The target is the head-tail adaptor protein from Heliorestis.

Target sequence: MGIGRVKTFIDVIELAPLKSGQGVTDHIVASMGAYREELHALSEEGRTSFQLRQIPGVEVKENMVLVCDTGRYRITEIKQKEDMYLEALVERD

Starting minibinder sequence: QLKIDLKNISLEDLIFKLSYFRVQQLKEAKKLGKEERLKVIRKTFKEMKKFYKEYAKINKKNPEIRKFVKKRIERLEKQKRNDINQ

Here is the predicted structure of the unmutated complex.
């Protein structure tokens, strides 16, 4: 249960292998407005979620990365809330 | 032909519309040969930047919008290179 939501702007990133074969690079699949929420902590580090608007033709999946003004987050779980929005649970990347 | 009423749109909706435009243009570009695909990608990003720059001009009294648009255009250059190299 979140205390409040912060409106933000995100890039949705899919990691892609570098041509060298050593490491990965960021591939931006979409950009959009989103809401970030710090959930009630059941541990020392509170969990973070993003509610983001779905773009037809863009699949947002686990292990994709969200970049916003507060940092870089890896998606650990996708939940479908409504037809036009999804919620992504994340951890700091 | 992308048409957006920039005087009556929120920044959030502008970002969404331009992101959707990019996705649709990339989908159509996949049907083309390499040279034509690159032309579509370059044209798409040129139009996206044009809309962001005009939006900043209309909202010139809002420094947060101007700052965001500057940062957004910088990210668009990286995104264009990634789309070209995919």

Nothing here is measured experimentally: the structures and the effects on binding are all computational predictions.

## Variant 1: F16T and Y20S

The predicted consequence of F16T with Y20S is weakened binding. Both mutations trade an aromatic ring on the binder's helix 1 for a small polar side chain. Neither the starting design nor this variant can be placed reliably on the target, so lost hydrophobic surface is only a plausible explanation.

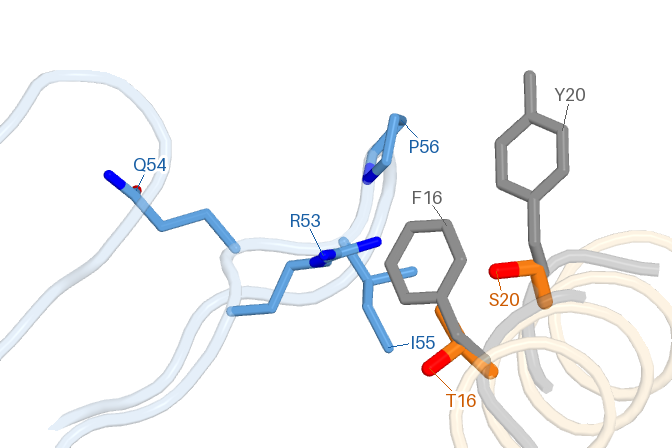
F16T and Y20S beside target R53, Q54, I55 and P56, with old side chains in gray, new ones in orange and target residues in blue. Dashes in these pictures mark polar contacts in a single prediction; a bond that most other predictions lack is treated as absent in the text.

## Variant 2: E12S

Under E12S, the computed affinity hardly moves. The serine, on helix 1, only grazes target F9 and G33, and there is no dependable starting pose to show what the glutamate was doing.

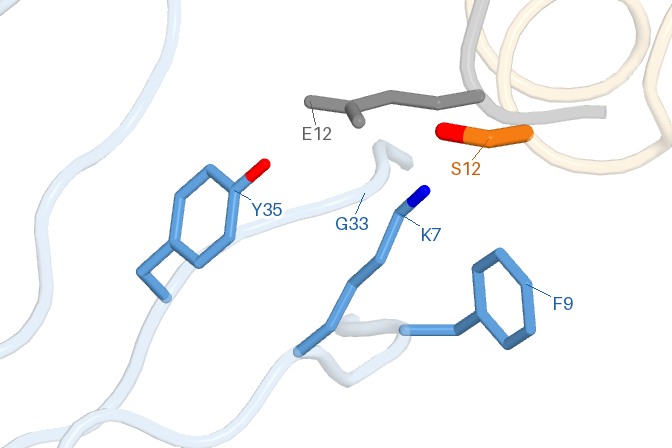
E12S near target K7, F9, G33 and Y35.

## Variant 3: K78N and Q79R

K78N with Q79R is predicted to render the binder less potent at binding than the starting design. The pair shifts a positive charge one position along helix 3. With the pose uncertain before and after, contacts cannot explain the loss.

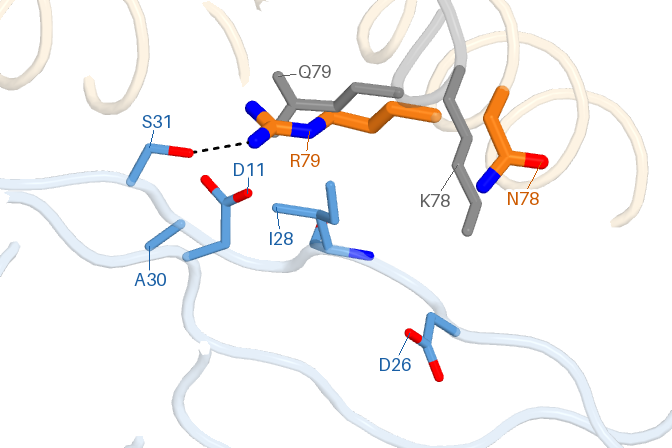
K78N and Q79R near target D11, D26, I28, A30 and S31.

## Variant 4: I15E and R75A

For the I15E and R75A variant, the modelled affinity holds steady. E15 on helix 1 hydrogen-bonds to the backbone of target G33, while A75 on helix 3 rests against target F9. These contacts bring no net advantage, and neither mutation is kept.

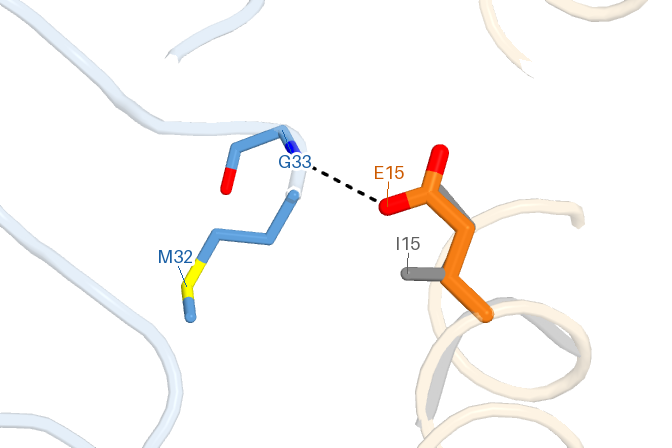
I15E beside target M32 and G33, with the old binder laid onto the new pose.

## Variant 5: R72Q and N82Q

R72Q with N82Q leaves predicted affinity about as it is. Both lie on helix 3, where Q72 finds no lasting partner, while Q82 hydrogen-bonds to the backbone of target D26 and I28 and leans on target H27. The mutations could each be neutral or could offset one another.

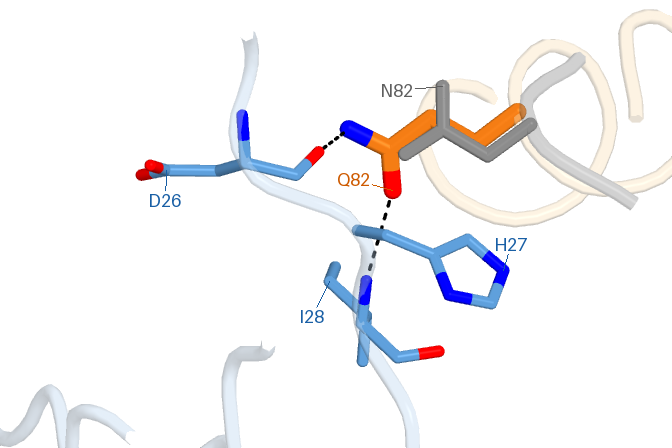
N82Q beside target D26, H27 and I28.

## Variant 6: L11F and R72Q

The computed consequence of L11F with R72Q is essentially preserved binding. Neither F11 on helix 1 nor Q72 on helix 3 engages the target consistently, which fits the lack of change.

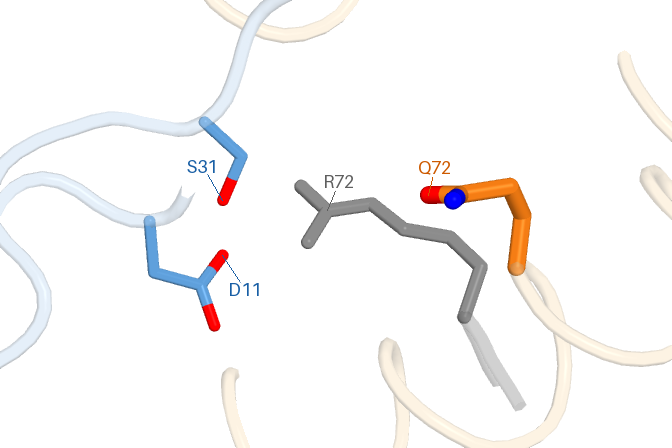
R72Q near target D11 and S31.

## Variant 7: F16Y and R22I

Under F16Y with R22I, the predicted affinity moves downward. Helix 1 gains a ring hydroxyl and swaps a long, charged side chain for a branched hydrophobic one. No trustworthy pose emerges, and neither mutation can be blamed alone. The starting design remains the best so far.

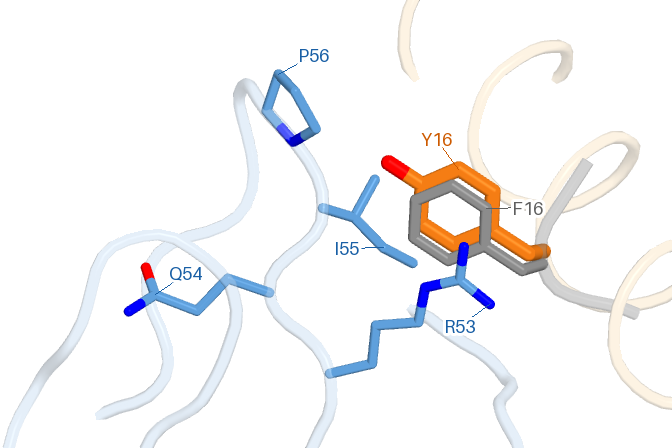
F16Y near target R53, Q54, I55 and P56.

## Variant 8: I15V and F16W

I15V with F16W is predicted to make the binder far more potent at binding the target. Helix 1, whose placement was uncertain, now has defined contacts. V15 nestles against target F9, S31 and M32, while W16 lies across target R53, Q54, I55 and P56 and hydrogen-bonds to the backbone of R53 and Q54.

Tryptophan offers a broader ring than phenylalanine and an NH donor, which may suit this junction of strand and loop, though the gain belongs to the pair. Both are carried forward in the new best design so far.

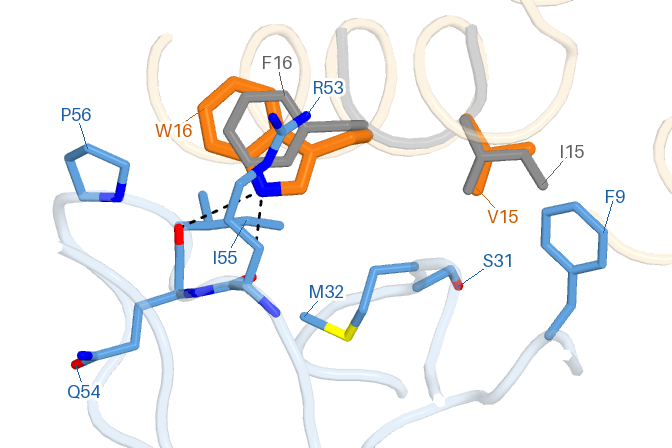
I15V and F16W with target F9, S31, M32 and R53 through P56.

## Variant 9: E12I and S19M

For the E12I and S19M variant, the modelled affinity declines sharply. In the best design so far, binder E12 forms a salt bridge with target K7 and touches target F9, while binder S19 hydrogen-bonds to the backbone of target S31. With both helix 1 residues made hydrophobic, the pose becomes unreliable. Lost polar pairing or crowding by methionine could be responsible.

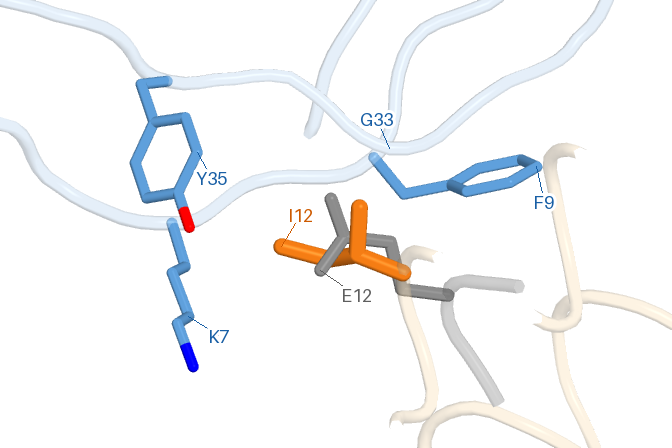
E12I near target K7, F9, G33 and Y35.

## Variant 10: E12V

E12V weakens predicted affinity for the target. Valine still touches target F9 but gives up the packing and salt bridge with target K7, and the bridge between binder D13 and target R53 also disappears. The acid seems to matter once helix 1 is seated this way, which could explain why E12S makes little difference in the starting design.

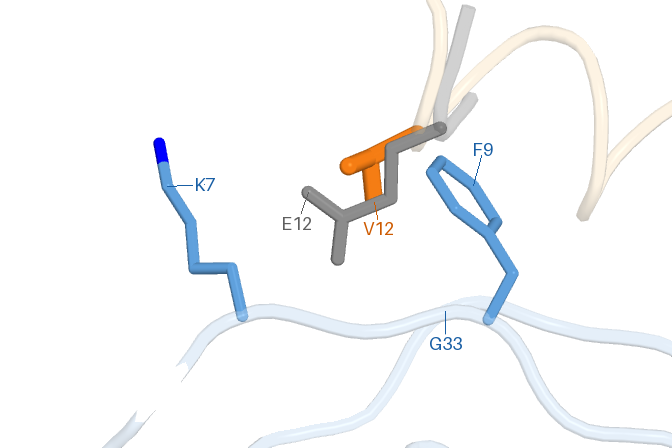
E12V near target K7, F9 and G33.

## Variant 11: Y20W

The expected consequence of Y20W is roughly preserved binding. On helix 1, either ring covers target I55 and P56. Binder S19 and R75 gain contacts with target S31, and binder Q24 with target P56, while binder N82 loses its hydrogen bond to target D26. The larger ring appears tolerated without benefit, and tyrosine stays.

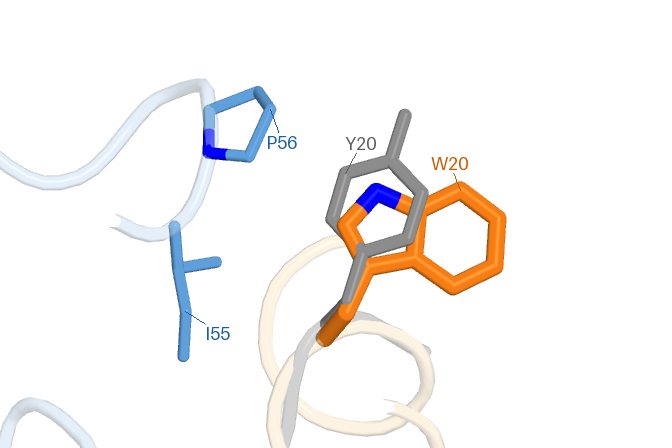
Y20W beside target I55 and P56.

## Variant 12: L11F

Under L11F, the computed affinity moves steeply downward. Leucine and phenylalanine both sit against target F9, so the contacts do not explain the drop. Perhaps the ring is awkward only when it has to fit into the interface, since in variant 6 it makes no stable contact and shows no apparent cost.

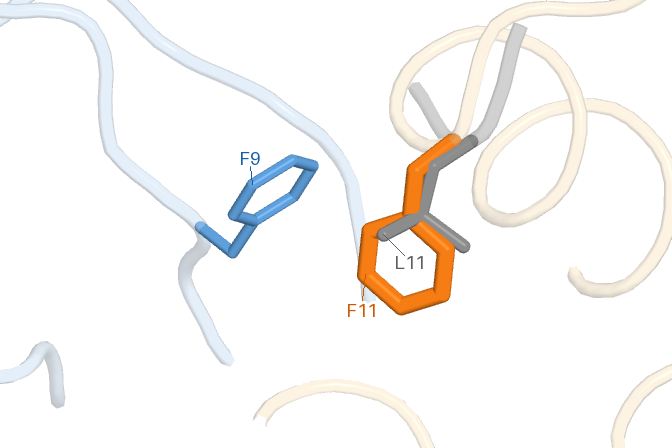
L11F beside target F9.

## Variant 13: V23L

V23L is predicted to render the binder much less potent at binding than the best design so far. On helix 1, valine fits against target I55, G57 and V58, whereas leucine only brushes target V29, A30, I55 and V58. Binder S19 gains packing against target S31, but binder W16 loses its hydrogen bonds to the target backbone and its packing with target Q54. The longer side chain may be nudging the helix away from the target loop.

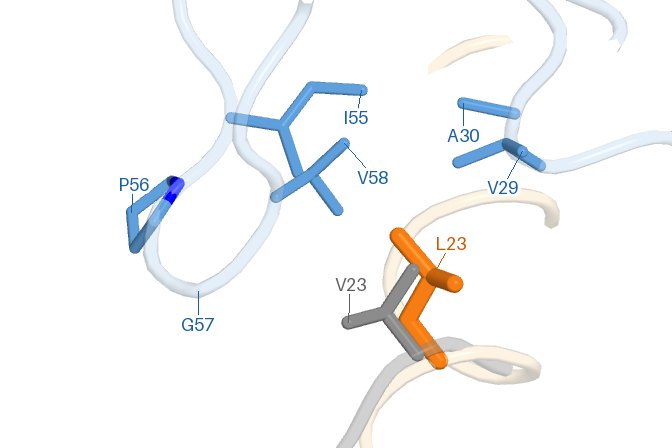
V23L near target V29, A30 and I55 through V58.

## Variant 14: V15T

For the V15T variant, the predicted affinity declines. Threonine keeps valine's contacts with target F9 and M32 but loses target S31, and binder E12 no longer packs against target K7. The two side chains have similar shapes, so partly burying a hydroxyl may be the cost. The glutamate tolerated here in variant 4 finds a hydrogen-bond partner, and sits in a different background.

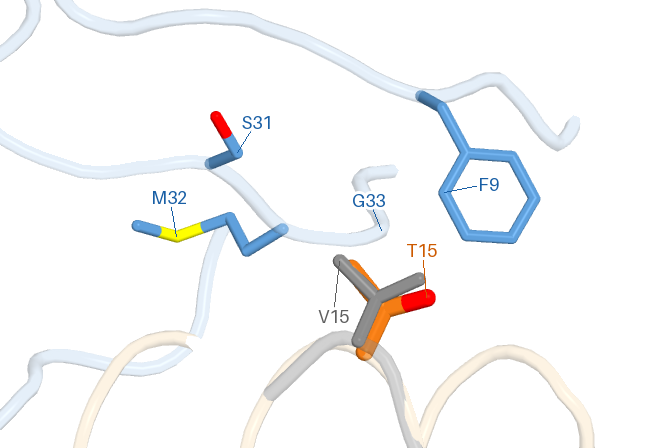
V15T near target F9, S31, M32 and G33.

## Variant 15: F68E

F68E improves modelled affinity for the target. This helix 3 position contacts target F9 as either residue, so the contacts offer no clear reason. Glutamate might pack through its methylene groups while leaving its charge in solvent. The mutation is kept, and this becomes the best design so far.

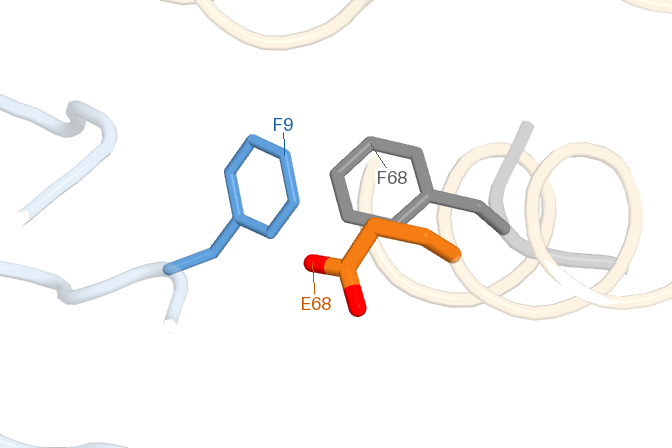
F68E beside target F9.

## Variant 16: W16D and Y20L

The predicted consequence of W16D with Y20L is greatly weakened binding. Beforehand, binder W16 hydrogen-bonds to the target backbone and contacts target R53 through P56 and M84, while binder Y20 covers target I55 and P56. Without these rings, no convincing pose remains. This echoes variant 1 and suggests that the patch favors broad aromatic surfaces, though neither variant separates the two positions.

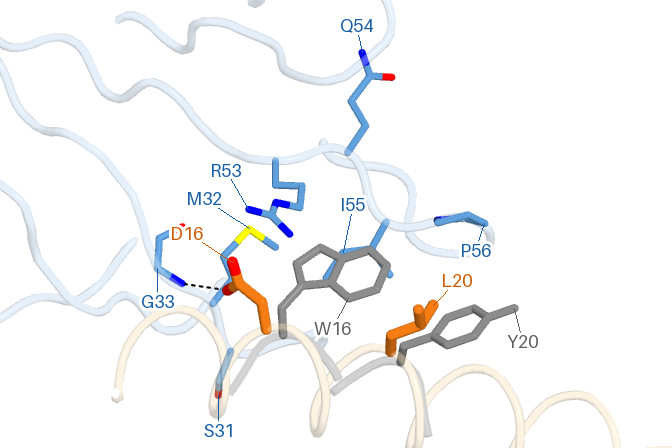
W16D and Y20L near target S31 through G33 and R53 through P56.

## Variant 17: K78I and N82Q

Under K78I with N82Q, the computed affinity moves upward. On helix 3, K78 only skims target D26, whereas I78 makes hydrophobic contact with target I28. Binder Q82 retains the contact with target H27, adds packing on I28, and hydrogen-bonds to the target backbone at I28 instead of D26. Binder R22 loses its own hydrogen bond to target I28.

Better coverage of that isoleucine plausibly explains the gain. N82Q also appears in the neutral variant 5, but the different partner and background prevent crediting K78I alone. Both mutations are kept.

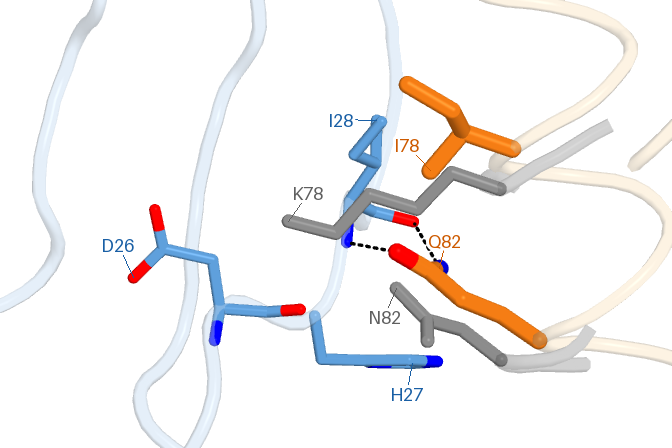
K78I and N82Q beside target D26, H27 and I28.

## The overall best design

Variant 17 is the best overall, carrying I15V, F16W, F68E, K78I and N82Q. It is predicted to bind far better than the starting design, with a confidently modelled interface.

Final sequence: QLKIDLKNISLEDLVWKLSYFRVQQLKEAKKLGKEERLKVIRKTFKEMKKFYKEYAKINKKNPEIRKEVKKRIERLEIQKRQDINQ

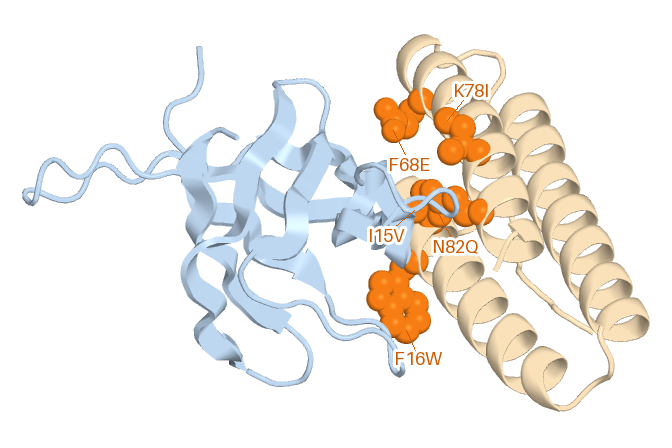
The whole final complex, with the target in pale blue, the binder in pale orange and side chains that differ from the start as orange spheres.

## What this target wants

The predictions favor a binder whose helices 1 and 3 cover the target's strands and the loop from Q54 to V58. On helix 1, they favor tryptophan at 16 for packing and backbone hydrogen bonds around target R53 and Q54, with tyrosine or tryptophan at 20 over target I55 and P56. Closely fitting aliphatic residues flank these rings: binder L11 and V15 against target F9, and binder V23 against the loop. Binder E12 and D13 supply acids for target K7 and R53, and the small S19 reaches the target backbone at S31.

On helix 3, the predictions favor glutamate over phenylalanine at 68, and isoleucine at 78 together with glutamine at 82 around target H27 and I28. Binder R72 and R75 form salt bridges with target D11 in the final model, though neither is tested alone.

Once this interface is in place, the predictions argue against extra bulk at binder positions 11 and 23, threonine at 15, a hydrophobic replacement for the acid at 12, and removing both rings at 16 and 20.